Mutating a minibinder against ribosomal protein uL23

Target, large ribosomal subunit protein uL23 from Ectopseudomonas mendocina: MNQERVFKVLLGPHISEKATVLADKQGQFVFKVATDATKLEIKKAVESLFNVKVERVTTQNVLGKSKRTARGLGKRNDWKKAVISLQPGQDLDFTSSAE

Starting binder, 77 residues: PSLAERIRRVRIMGLYNLMEVVAEVRERGLTRRDARRLRRRGRRRMRRGLRARGAERYLPAFFARLDMIVDMGVANQ

Here is the predicted structure of the unmutated complex.
């Protein structure tokens, strides 16, 4: 996958109480991703950047927070939530060589 | 929780820390000066989190990945 696309797909971590519970109980974590990102692109981006194997990606579109302002212009950008499951049995050992 | 579960939780926390670096790279547009600051800040967060969990042995692996992410951000600008 193109390195530039990777940074366009992955926007940042989504940290919330529910995301913390998912990480603690189920080994899943939540990222904010671009709305035009596909599950395949998200999977490849995470595997490439973090050198992990992803089992499943689920996504939800999230509407921007604020409504129209008095200016009549739309506000916050929408974003997509990605819940990522890692394949079981994988170790933390990224190895220094990425392999 | 088992040892395997504790290791998994350390991995997830480390990945969240790495993802914060990705977000900073995206927002700032990187110069080499910015890259040095982000690397230092990211390493500090990672060390703090892993030390609190008794997982400092994994720091070299996470530092290597963090460095790669910052380097990719510099190359993409």
């Amino acid at each position: 996958m193109n390195q530039e696309r990777v940074f366009k797909v992955l926007l940042g971590p989504h940290i919330s109480e529910k995301a913390t519970v998912l990480a603690d109980k189920q080994g899943q974590f939540v990222f904010k991703v671009a709305t035009d990102a596909t599950k395949l692109e998200i999977k490849k981006a995470v595997e490439s950047l973090f050198n992990v194997k992803v089992e499943r990606v689920t996504t939800q579109n999230v509407l921007g927070k604020s409504k129209r302002t008095a200016r009549g212009l739309g506000k916050r950008n929408d974003w997509k939530k990605a819940v990522i499951s890692l394949q079981p049995g994988q170790d933390l050992d990224f190895t220094s060589s990425a392999e | 929780p088992s040892l395997a579960e504790r290791i998994r939780r350390v991995r997830i926390m480390g990945l969240y820390n790495l993802m914060e670096v990705v977000a900073e790279v995206r927002e700032r547009g990187l110069t080499r000066r910015d890259a040095r600051r982000l690397r230092r800040r990211g390493r500090r967060r990672m060390r703090r989190g892993l030390r609190a969990r008794g997982a400092e042995r994994y720091l070299p692996a996470f530092f290597a990945r963090l460095d790669m992410i910052v380097d990719m951000g510099v190359a993409n600008q």

The target site is a largely hydrophobic surface that includes F7, P13, F29, L49, F50, L92 and F94. The binder covers it with helices 1 and 3. All structures and effects on binding here are computed, not measured, and reflect a prediction model's assessment of the interface. Residues belong to the binder unless assigned to the target.

Round 1 is V10I+G73D. V10 rests against target L92, and G73 grazes target F7. The predicted effect is strongly negative, with no reliable placement of the binder. A charge beside the aromatic ring may be costly, but the two mutations are not separated.

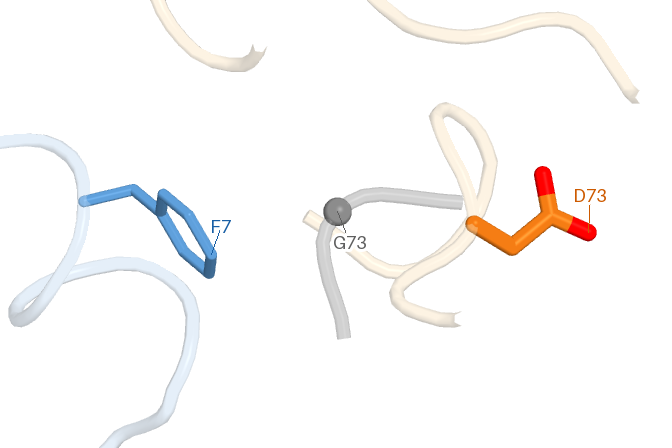
G73D overlaid on the earlier pose near target F7, with old side chains gray, new ones orange and target residues blue. In every panel, a dashed line is a polar contact in that particular model; a bond that most other predictions lack is treated as absent in the text.

Round 2 is G14A+E27R+F62A. G14 in helix 1 and E27 in a loop have no steady target contact, while F62 in helix 3 meets target F94. Predicted affinity is higher, and this becomes the best design so far. A14 now lies against target F94, which A62 only brushes. Shifting that contact between helices may improve the fit, though no mutation is tested alone.

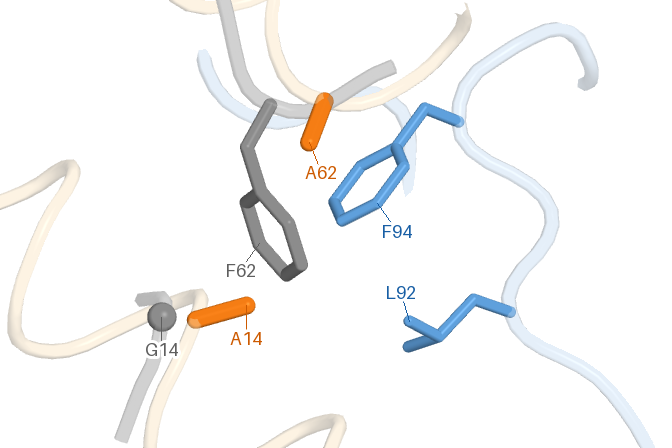
F62A and G14A with target L92 and F94.

Round 3 changes helix 1 with R11M+V22I+V25H. R11 contacts target L86 and L92, V22 meets target F7, L49 and F50, and V25 also touches target F7. By the model, the variant is far less likely to bind and is dropped. It has no convincing pose, perhaps through losing the charge at 11 or crowding target F7.

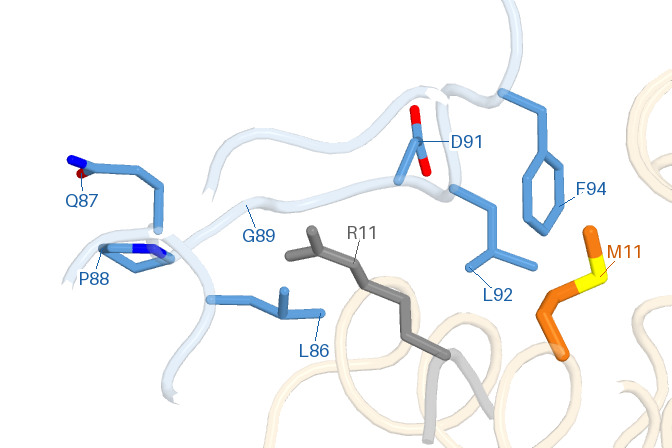
R11M overlaid on the earlier pose near target L86, D91 and L92.

Round 4 is I7K+M72G. I7 skims target Q90, D91 and L92, and M72 lies against target Q3, F7 and L49. The pair is predicted to be harmful and is not kept. K7 gains a salt bridge to target D91, but glycine gives up most of the methionine's packing, which probably outweighs it.

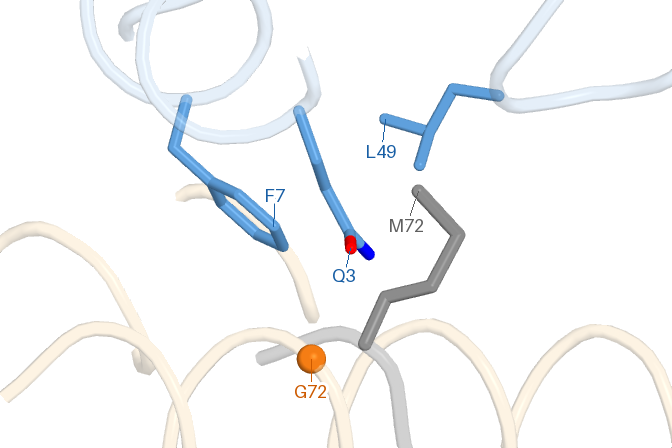
M72G with target Q3, F7 and L49.

Round 5 is L15M+L50D. L15 sits against target F29 and F50, whereas L50, in helix 2, has no regular target partner. Predicted affinity is much lower, and both are discarded. M15 keeps the same partners, but V10, V22 and R26 lose contacts. Aspartate may disturb the binder's own helical packing.

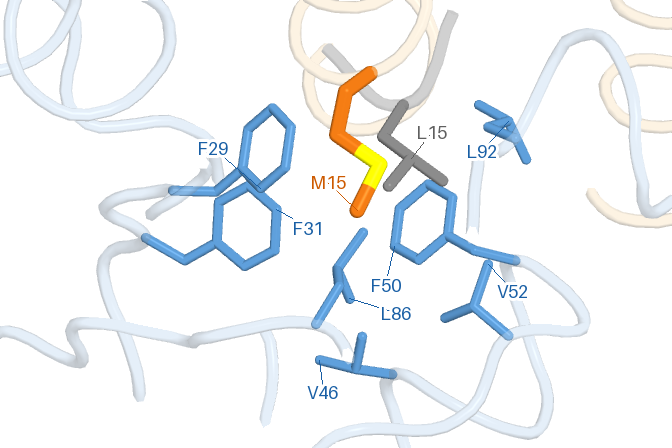
L15M among target F29, F31, F50 and L86.

Round 6, L59A+M68L, alters two helix 3 residues without steady target contacts. The variant is predicted to bind more tightly and becomes the best design so far. Neither new residue engages the target, so the contacts do not explain the gain.

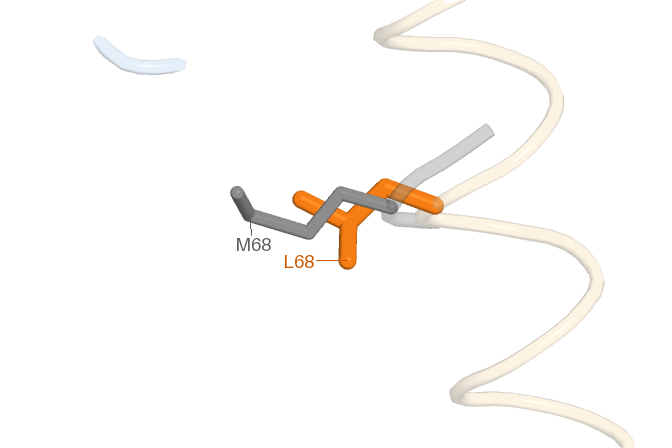
M68L, with no target residue close enough to draw.

Round 7 is V10I+N17V+G29I, at positions that currently make no consistent target contact. The predicted effect is strongly negative, and the set is dropped. Loop residue I29 reaches target F7, while R8 and I12 lose target G27. Replacing a flexible glycine may shift helix 1, and the β-branched valine at 17 may destabilize it.

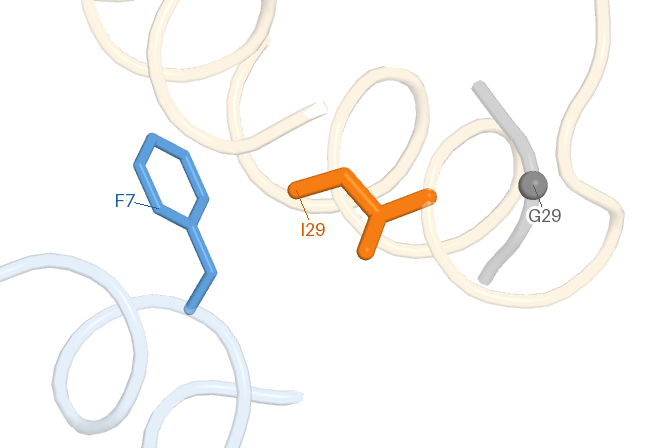
G29I near target F7, with the old binder overlaid on the new pose.

Round 8 is R11I+G29I. R11 now touches target L86, Q90, D91 and F94 and hydrogen bonds to the backbone of target Q90, while G29 has no stable partner. The pair is predicted to be very harmful and is rejected. No dependable pose emerges. Isoleucine's side chain cannot supply that hydrogen bond, though G29I is again a suspect.

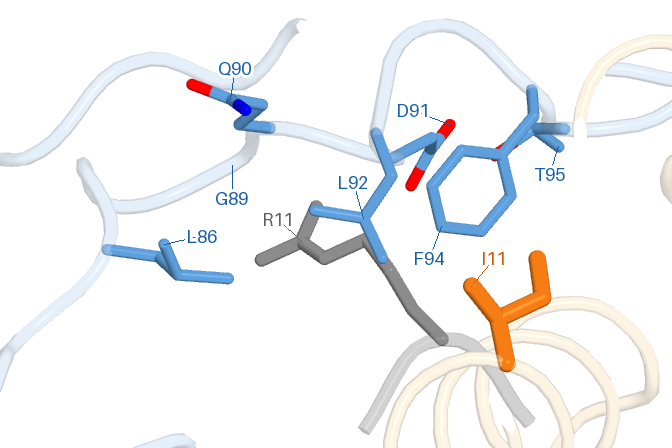
R11I with target L86, Q90, D91 and F94.

Round 9 is Y58V+R65M, in helix 3. Y58 covers target L92, and R65 lies on target F50 while hydrogen bonding to the backbone of target L49. The model finds binding much less likely, so neither is kept. The binder's placement is uncertain, plausibly because both an aromatic contact and a polar anchor are removed.

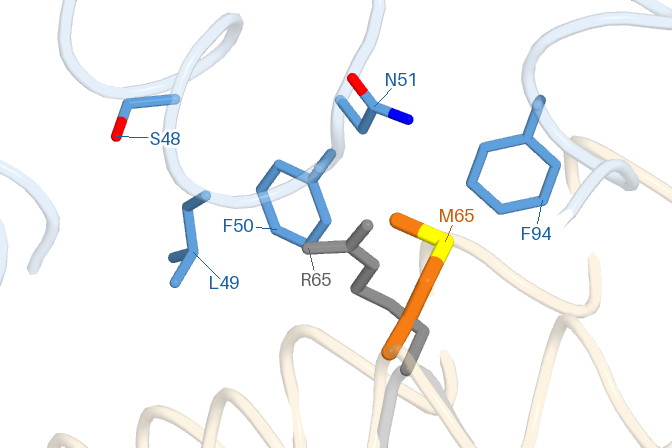
R65M with target L49, F50, N51 and F94.

Round 10 is R9K+M72F. R9 forms a salt bridge with target D24, and M72 contacts target Q3, F7 and L49. The variant is predicted to bind more weakly and is set aside. K9 hardly reaches target D24, and F72 loses target L49. Glycine loses that contact too, suggesting that methionine's flexible reach suits this spot.

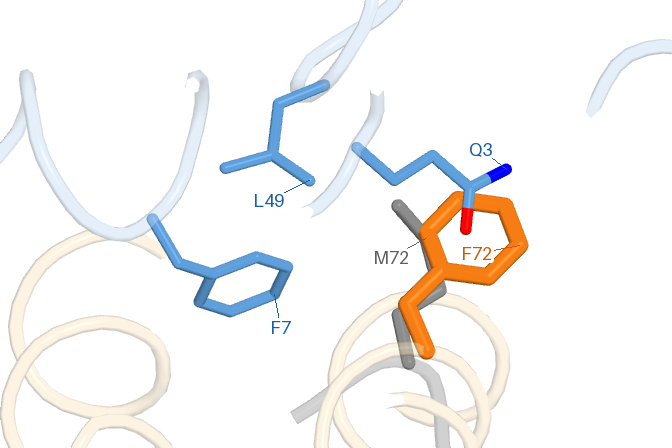
M72F with target Q3, F7 and L49.

Round 11 is R9N+I12V. R9 pairs with target D24, and I12 touches target G27 and F29. Predicted affinity is about the same, so the best design so far stands. The salt bridge disappears, V12 retains only target G27, and R8 gains a hydrogen bond to the backbone of target K25. The bridge seems dispensable, which points toward M72F as the problem in round 10.

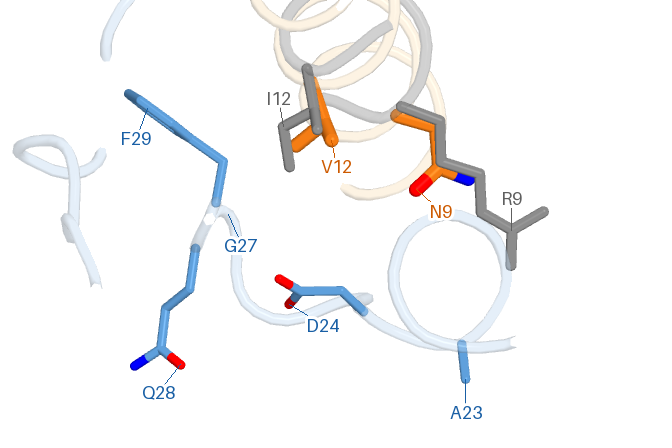
I12V and R9N with target D24, G27 and F29.

Round 12 is R9H+R26M. R9 bridges to target D24, while R26 hydrogen bonds to the target backbone at F7 and L10 and leans on target L11. The predicted effect is strongly negative, no clear pose forms, and the pair is dropped. Since asparagine is tolerated at 9, losing the R26 hydrogen bonds is the likelier cause.

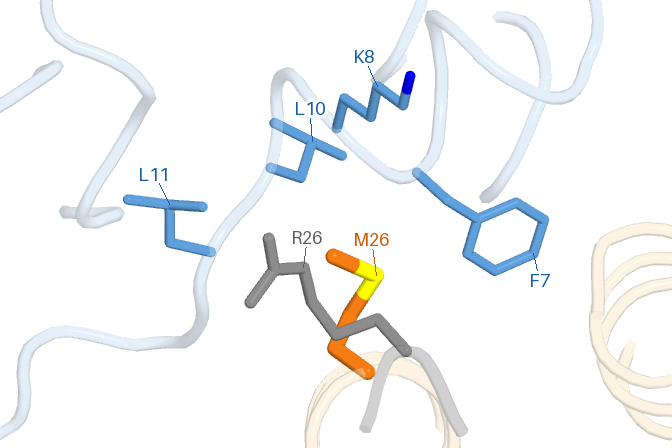
R26M with target F7, L10 and L11.

Round 13 is R8K+I69R. R8 hydrogen bonds to the backbone of target D24 and touches target G27, and I69 sits against target L49 and F50. Binding is far less likely by the model, and both are discarded. There is no trustworthy pose to inspect, but a charge on that hydrophobic patch seems more disruptive than the conservative swap at 8.

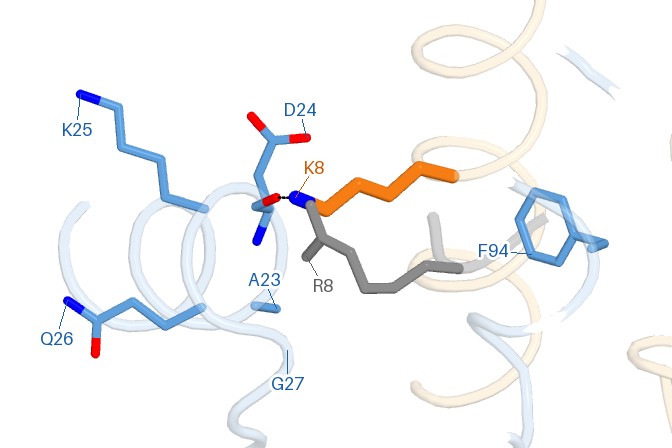
R8K with target D24, K25 and G27.

Round 14 is V10Y+I12F. V10 has no steady partner, and I12 meets target G27 and F29. Predicted affinity is lower, and the pair is not kept. Y10 reaches target L92 and F94, while F12 trades target G27 for target A23. Despite the added contacts, one or both rings may be too bulky for helix 1 to sit well.

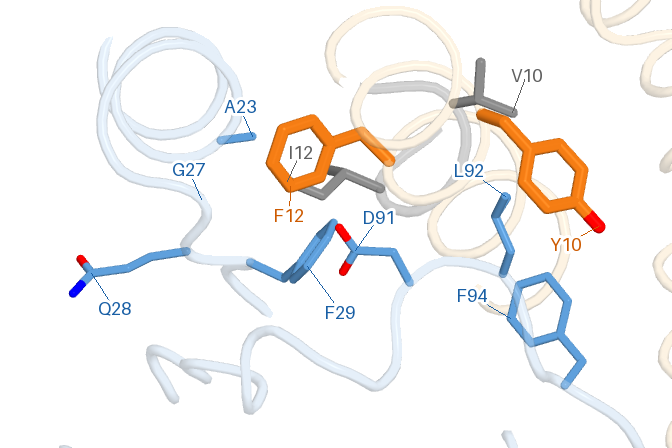
I12F and V10Y with target A23, F29, L92 and F94.

Round 15 is V22E+I69V. Both original residues contact target L49 and F50, and V22 also meets target F7. The combination is predicted to be very harmful and is rejected. The model cannot settle on a complex. Burying glutamate among hydrophobic side chains is the probable cost, though shortening I69 may contribute.

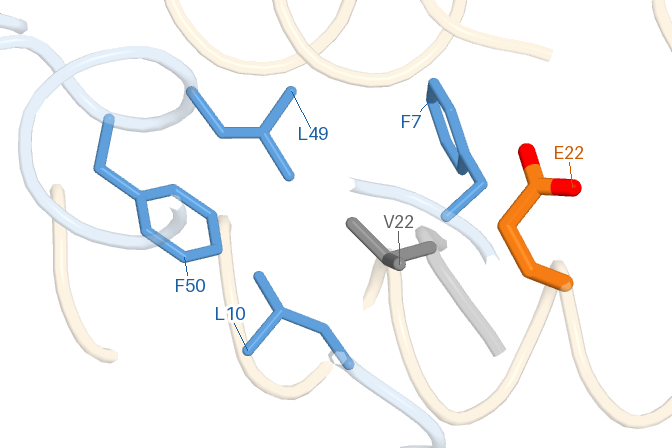
V22E overlaid on the earlier pose near target F7, L10, L49 and F50.

Round 16 is R11Y+R65W. Besides packing against the target, these arginines hydrogen bond to its backbone at Q90 and L49, respectively. The predicted effect is strongly negative, and neither is retained. No reliable pose results, and the rigid rings presumably cannot reproduce arginine's reach and bonding geometry.

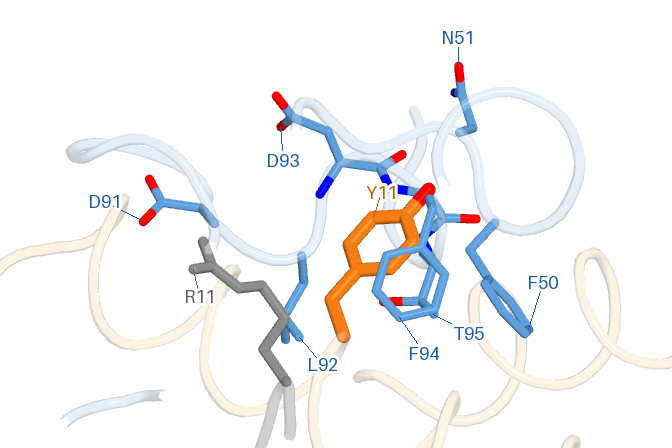
R11Y overlaid on the earlier pose near target D91, L92 and F94.

Round 17 is R11K+A23R. R11 holds the backbone of target Q90 and touches target L86, D91 and F94, while A23 just brushes target L11, G12 and P13. The variant is predicted to bind more tightly and becomes the best design so far. K11 contacts target L86 and L92 and hydrogen bonds to the backbone of target D91, and R23 lies across target G12 and P13. Lysine preserves a flexible, positive donor and arginine adds reach, so either may help.

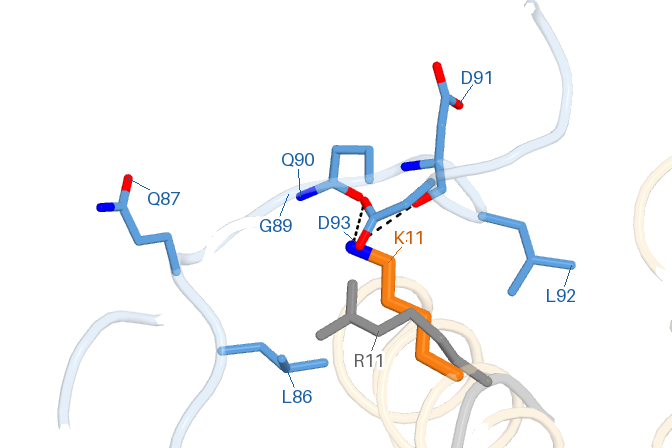
R11K with target L86, Q90, D91 and L92.

The best design overall carries R11K+G14A+A23R+E27R+L59A+F62A+M68L. Its interface is confidently modelled, and its predicted affinity is much higher than the starting binder's.

Final sequence: PSLAERIRRVKIMALYNLMEVVREVRRRGLTRRDARRLRRRGRRRMRRGLRARGAERYAPAAFARLDLIVDMGVANQ

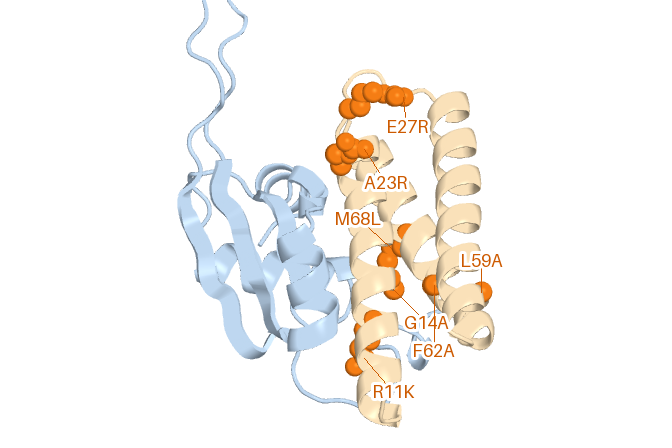
The final complex, with the target pale blue, the binder pale orange and side chains that differ from the start as orange spheres.

The predictions favor a hydrophobic face on helix 1, where I12, L15, Y16, L18, M19, V22 and V25 cover target F7, P13, F29 and F50. Helix 3 extends it with isoleucine at 69 and a flexible methionine at 72, both reaching target L49. Alanines at 14 and 62 together suit target F94. Around this core, the favored residues are long and positive: lysine or arginine at 11 and arginines at 26 and 65 hydrogen bond to the target backbone, and R23 covers target G12 and P13. The salt bridge at 9 appears optional.

The predictions argue against charges at 22, 69 or 73, hydrophobic replacements for the backbone-binding residues, paired aromatics at 10 and 12, and glycine or phenylalanine at 72. They also suggest leaving G29 and L50 alone, although neither steadily contacts the target. Because every round combines mutations, these preferences for single positions remain inferences.